Redesigning a minibinder against a clostridial HPr protein

The starting design is a helical minibinder of 85 residues that sits against a largely hydrophobic patch on its target, the HPr component of the phosphotransferase system (PTS) from Clostridia.

Target sequence: MYCTDIFLPNLEDVKNFVDMTSKYKSLPINLVSDKYVIDAHSIIGIISLDITKPIALKIDSEDVPQSFLVDIEPYIYKNA

Starting design: MSEEELRAIRIGERIYNKLESGEADSNYEYAESMSLEEFDRKLKKLPNYALETISKVLRKYRGKPMEEIRKVIAEEFREELEAIQ

Modelled complex:
Amino acid sequence: MYCTDIFLPNLEDVKNFVDMTSKYKSLPINLVSDKYVIDAHSIIGIISLDITKPIALKIDSEDVPQSFLVDIEPYIYKNA
Amino acid sequence: MSEEELRAIRIGERIYNKLESGEADSNYEYAESMSLEEFDRKLKKLPNYALETISKVLRKYRGKPMEEIRKVIAEEFREELEAIQ
Repeated sequence: MYCTDIFLPNLEDVKNFVDMTSKYKSLPINLVSDKYVIDAHSIIGIISLDITKPIALKIDSEDVPQSFLVDIEPYIYKNA
Repeated sequence: MSEEELRAIRIGERIYNKLESGEADSNYEYAESMSLEEFDRKLKKLPNYALETISKVLRKYRGKPMEEIRKVIAEEFREELEAIQ
């Protein structure tokens, strides 16, 4: 399982993120915020979350492509 | 505030009223004619003022089934959604 925190603080970031995840339709990417779990491929699910704070990204797969790890980097939350 | 932003606010108010009423139903013909994938694709192309309205609706009515909320959104934003290729 791959786990990281992401930050999508505006609708432009959300749109770009969904365009990126659309390249990985077979990858089971879930976003977790508080008690809500949604599909990272679905913009309606993402905009239903509180995007003003970091969101947990979880992938329940042993085969996460290296290209995804590169593509996710701009969205990773890195503030301590 | 632009005419388009005011229209989105009025659409949002209609969505709130319909969801609050628990309605007796409405015709969801347009929403039902469209796959979830097509709806999601069109949402990505909506102007931000419309997506902001939709986001507020979704957060306010989290207790309702998502499919009910989706259908109301699709019908009330029909004009905008039909304009998208």

Every structure and every effect on binding described here is a computed prediction, and none has been measured.

Helices 3 and 4 of the binder supply most of the interface, with F39, L43, I54 and L58 covering the target's I43, I44 and I47. Nearby, binder L51 lies against target L11 and K15. Hydrogen bonds surround this nonpolar center, running from binder D40, N48, S55 and R62 to the target's S42, K15, I47 backbone and Y36, respectively. Each step is compared with the parent sequence, meaning the best design so far.

The first step, R70S in binder helix 5, leaves predicted affinity about the same. Arginine rests against target I44, which serine hardly reaches, and binder R62 loses its hydrogen bond to target Y36. Neither contact appears essential, and the parent sequence stands.

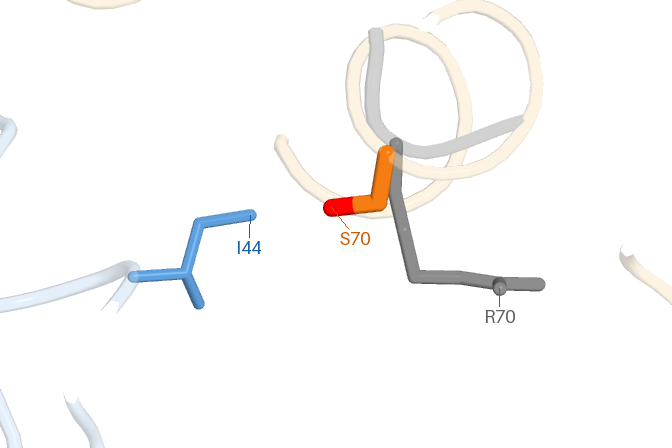
R70S beside target I44, with the old side chain in gray, the new one in orange and the target in blue. In every panel, a dashed line is a polar contact in that particular model; the text counts only contacts that most of the models share.

With K44L in helix 3, computed binding holds steady. Leucine keeps lysine's contacts with target V18 and I43 and also reaches K15. The lysine's hydrocarbon stem probably does much the same job, and it stays.

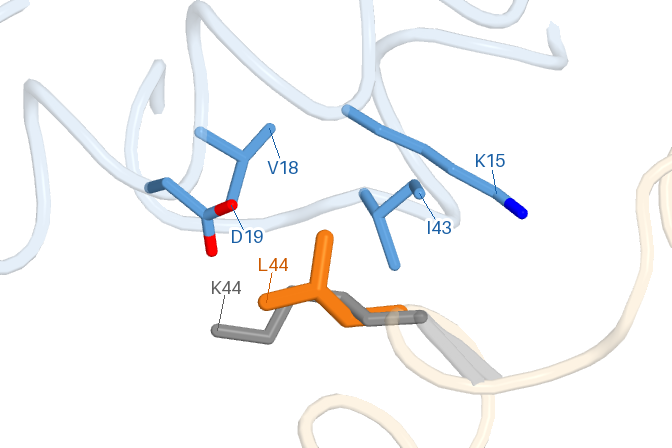
K44L with target K15, V18, D19 and I43.

L43M, also in helix 3, is expected to make little difference. Methionine, a flexible hydrophobic residue of similar size, meets target I43 and I44 just as leucine does. The change is not kept.

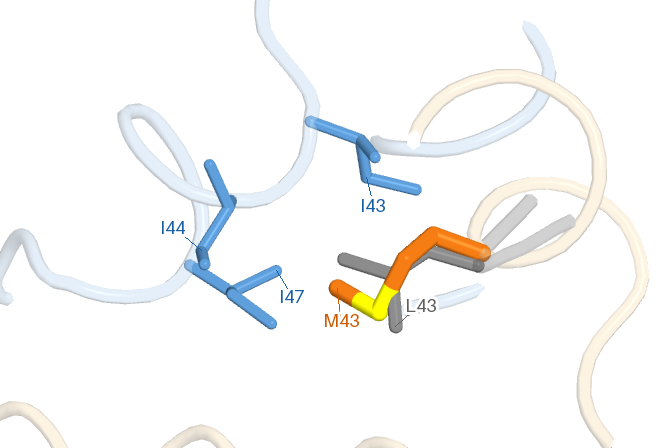
L43M with target I43, I44 and I47.

D40E in helix 3 is predicted to bind better. Like aspartate, glutamate hydrogen-bonds to target S42 and the backbone of I43, but it also lies against target I44. Its extra methylene may let it cover more surface while the carboxylate still accepts hydrogen bonds at the start of the target helix. E40 enters the parent sequence.

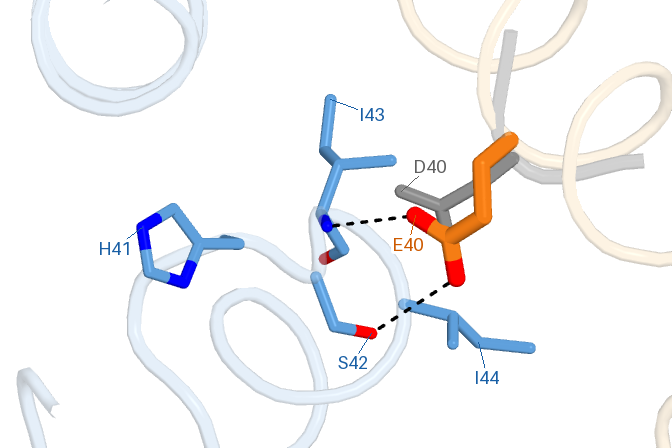
D40E with target H41, S42, I43 and I44.

Reversing a charge in helix 1 with E4K has no clear effect on predicted affinity. Neither residue makes lasting contact with the target, and E4 is retained.

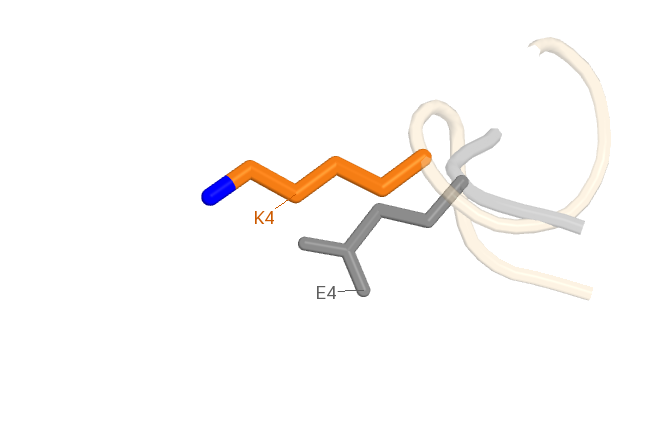
E4K, with no target residue near enough to draw.

After L58F in helix 4, computed binding is essentially unchanged. Leucine touches target I44, I47 and S48, whereas phenylalanine keeps only I44. Binder I54 leaves target I47, binder R59 gains a hydrogen bond to that residue's backbone, and binder E40 trades its hydrogen bond to target I43 for a packing contact. The gains and losses may cancel, and leucine stays.

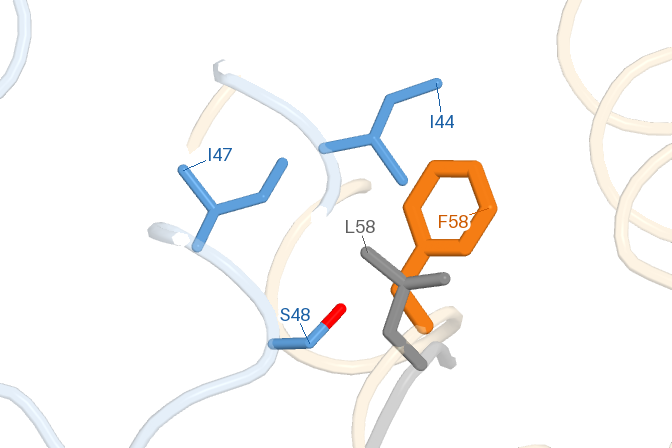
L58F with target I44, I47 and S48.

L51K in helix 4 is expected to reduce affinity sharply. Lysine still touches target L11 but loses K15. The binder's L46 backbone also loses its hydrogen bond to K15, and binder N48 comes away from L11. A positive charge is probably unwelcome between a hydrophobic surface and a target lysine, and the change is discarded.

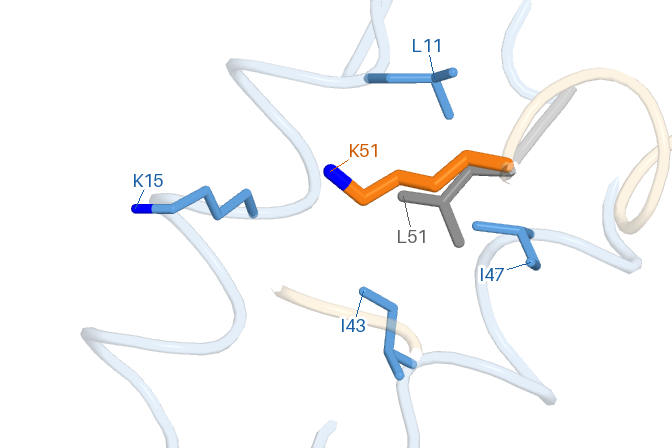
L51K with target L11, K15, I43 and I47.

Predicted affinity increases with I54Y in helix 4. Isoleucine reaches only target I47, while tyrosine spans I44 and I47, suggesting that the broad ring covers the hydrophobic patch more fully. The binder's other contacts shift too: L51 gains target I47, E40 rests on target I43 instead of bonding to its backbone, K44 leaves I43, and E52 leaves target L11. Y54 joins E40 in the parent sequence.

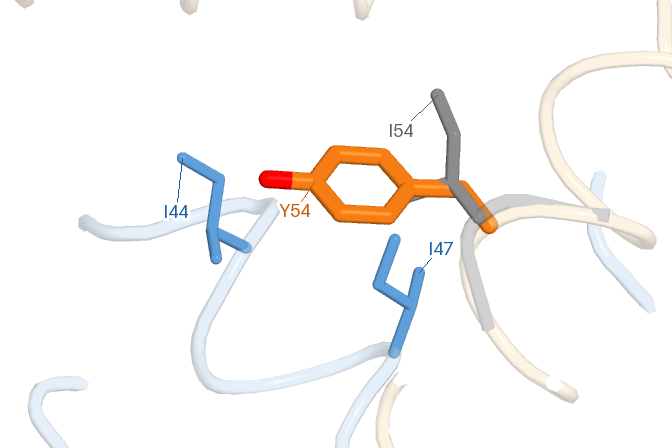
I54Y with target I44 and I47.

With L58A in helix 4, computed binding goes down steeply. In this parent sequence, leucine covers target I47 and S48, but the alanine variant cannot be placed reliably on the target. Since phenylalanine is tolerated in the earlier step, the position seems to need hydrophobic bulk. L58 remains.

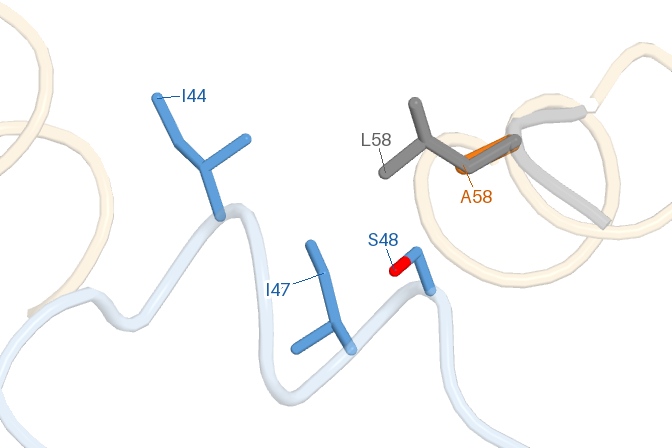
L58A with target I44, I47 and S48.

S55A in helix 4 is expected to hurt binding badly. Alanine still touches target I47 but lacks the hydroxyl that bonds to its backbone, and binder E40 loses contact with target I43. The hydrogen bond may hold the helix in register, and serine is kept.

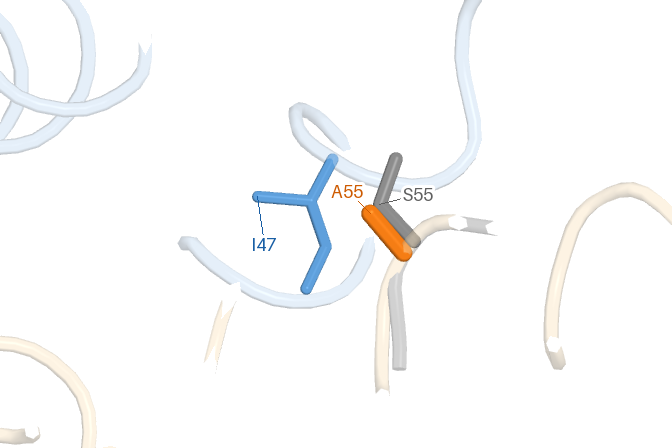
S55A with target I47.

L43W in helix 3 is predicted to bind far worse. Leucine fits against target I43 and I44, while tryptophan yields no dependable model of the complex. Given that methionine is tolerated here, the rigid indole is probably too large. The change is dropped.

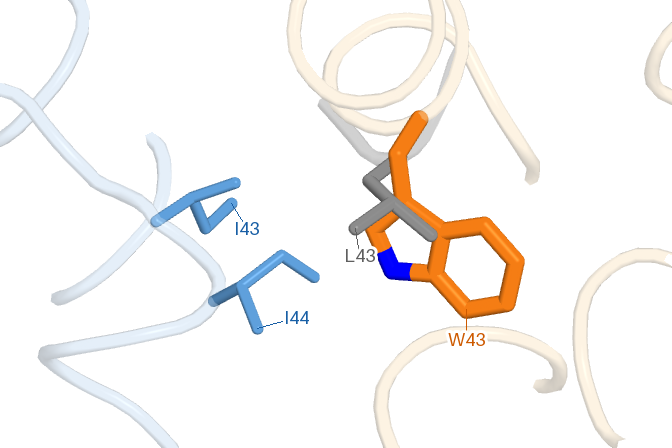
L43W with target I43 and I44.

A24V, in a binder loop, is expected neither to help nor to hurt. Alanine and valine both lack a stable contact with the target, and the parent sequence is left as it is.

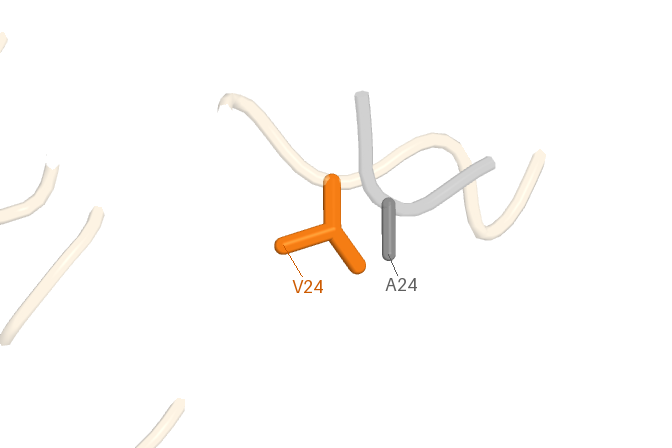
A24V, with no target residue near enough to draw.

Predicted affinity decreases greatly with L51Y in helix 4. Leucine now bridges target L11 and I47, and the tyrosine variant has no trustworthy placement. Together with the lysine result, this suggests a site suited to a compact, wholly nonpolar side chain. Leucine stays.

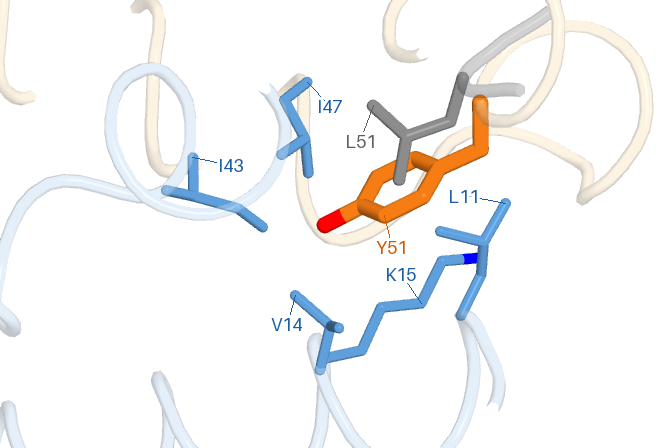
L51Y with target L11, V14, K15, I43 and I47.

L46Y, in the loop between helices 3 and 4, is expected to reduce affinity severely. L46 hydrogen-bonds to target K15 through its backbone, and the variant's position on the target is uncertain. Tyrosine has the same backbone, so the contacts do not explain the loss. The change is rejected.

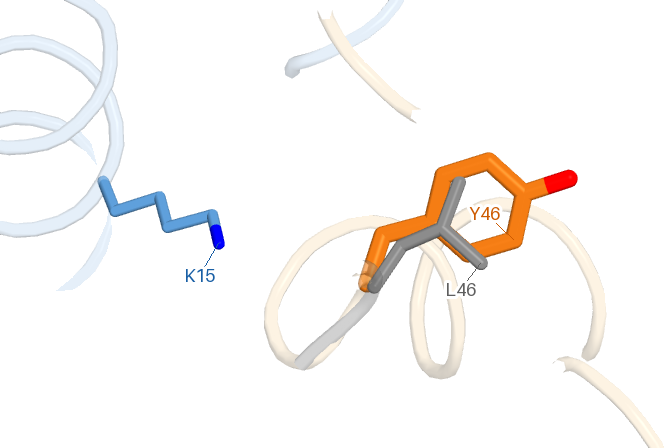
L46Y with target K15.

Computed binding goes down markedly with E40Y in helix 3. Glutamate bonds to target S42 and lies against I43 and I44, whereas tyrosine gives no reliable arrangement of the two proteins. Both acidic residues are accommodated here, so the ring may be too bulky or a poor substitute for a carboxylate. E40 is retained.

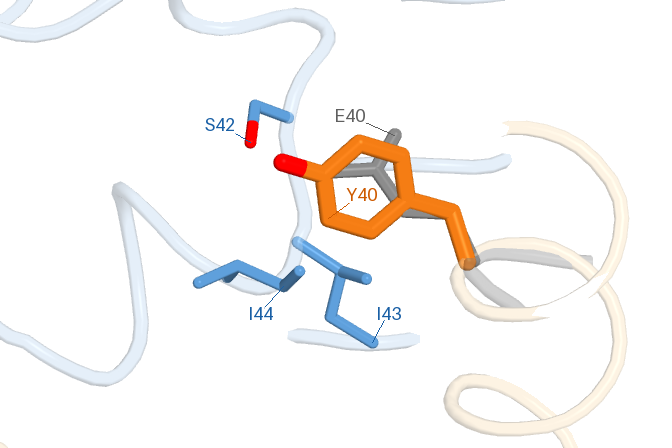
E40Y, laid onto the earlier design's pose, with target S42, I43 and I44.

L36F in helix 3 is predicted to bind worse. Leucine only grazes target I44, and phenylalanine makes fuller contact, but binder E40 loses its contact with target I43. The ring may gain its place at the expense of its neighbor's fit, and it is not carried forward.

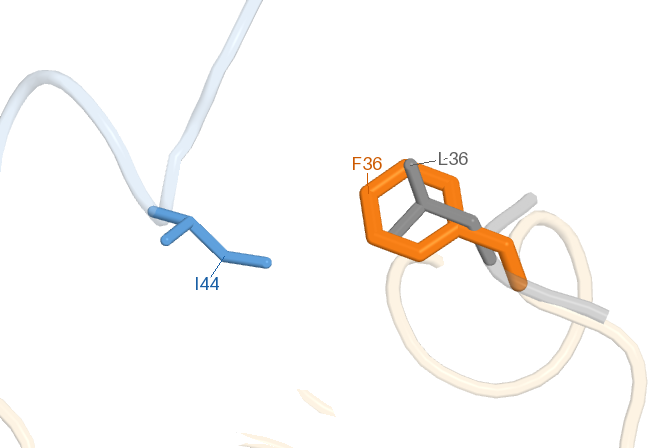
L36F with target I44.

With S55G in helix 4, predicted affinity decreases sharply. Glycine loses the hydrogen bond to target I47 and scarcely meets that residue. Binder R59 picks up a bond to the I47 backbone, but binder E40, L51 and Y54 lose contact with target I43, I47 and I44, respectively. As with alanine, the missing hydroxyl is the likely cause, perhaps compounded by a more flexible helix. Serine stays.

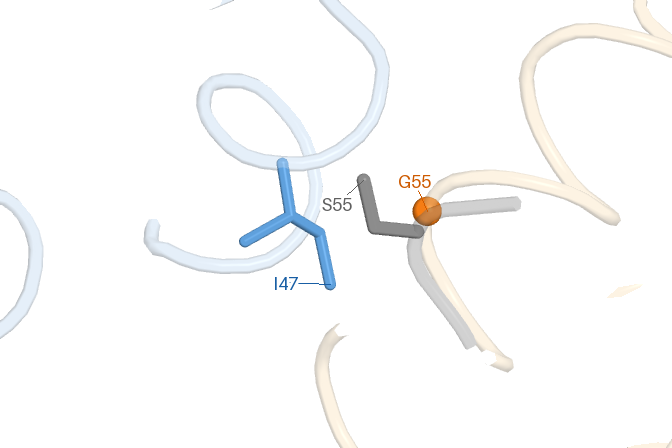
S55G with target I47.

The best design overall carries D40E and I54Y. Its interface is modelled with confidence, and it is predicted to bind far better than the starting design.

Final design: MSEEELRAIRIGERIYNKLESGEADSNYEYAESMSLEEFERKLKKLPNYALETYSKVLRKYRGKPMEEIRKVIAEEFREELEAIQ

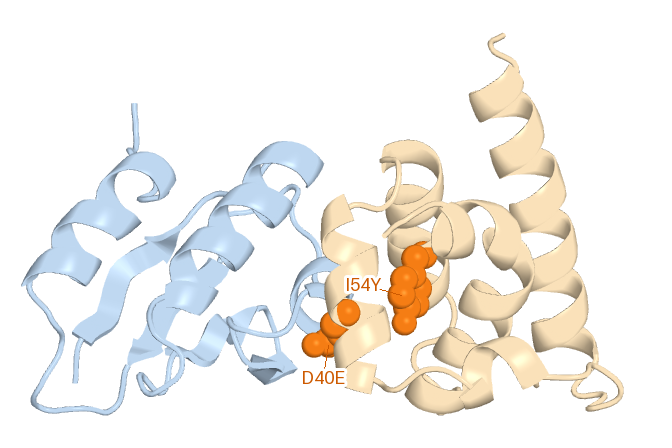
The final complex, with the target in pale blue, the binder in pale orange and the side chains changed by D40E and I54Y as orange spheres.

Against this target, the predictions favor a binder that closely covers target I43, I44, I47 and L11 with hydrophobic side chains. The binder's F39, L43, L51, Y54 and L58 provide that cover. Tyrosine is favored over isoleucine at position 54, position 43 accepts leucine or methionine, position 58 appears to need the bulk of leucine or phenylalanine, and position 51 does best with leucine among the residues tried.

Around this center, the predictions favor glutamate at binder position 40, facing target S42, and serine at 55, bonding to the target's I47 backbone. The binder's L46 backbone and N48 hold target K15, while binder R62 meets target Y36 and S48, though no step isolates the worth of these bonds. The predictions argue against large aromatic residues at binder positions 36, 40, 43, 46 and 51, lysine at 51, alanine at 58, and removing the hydroxyl at 55.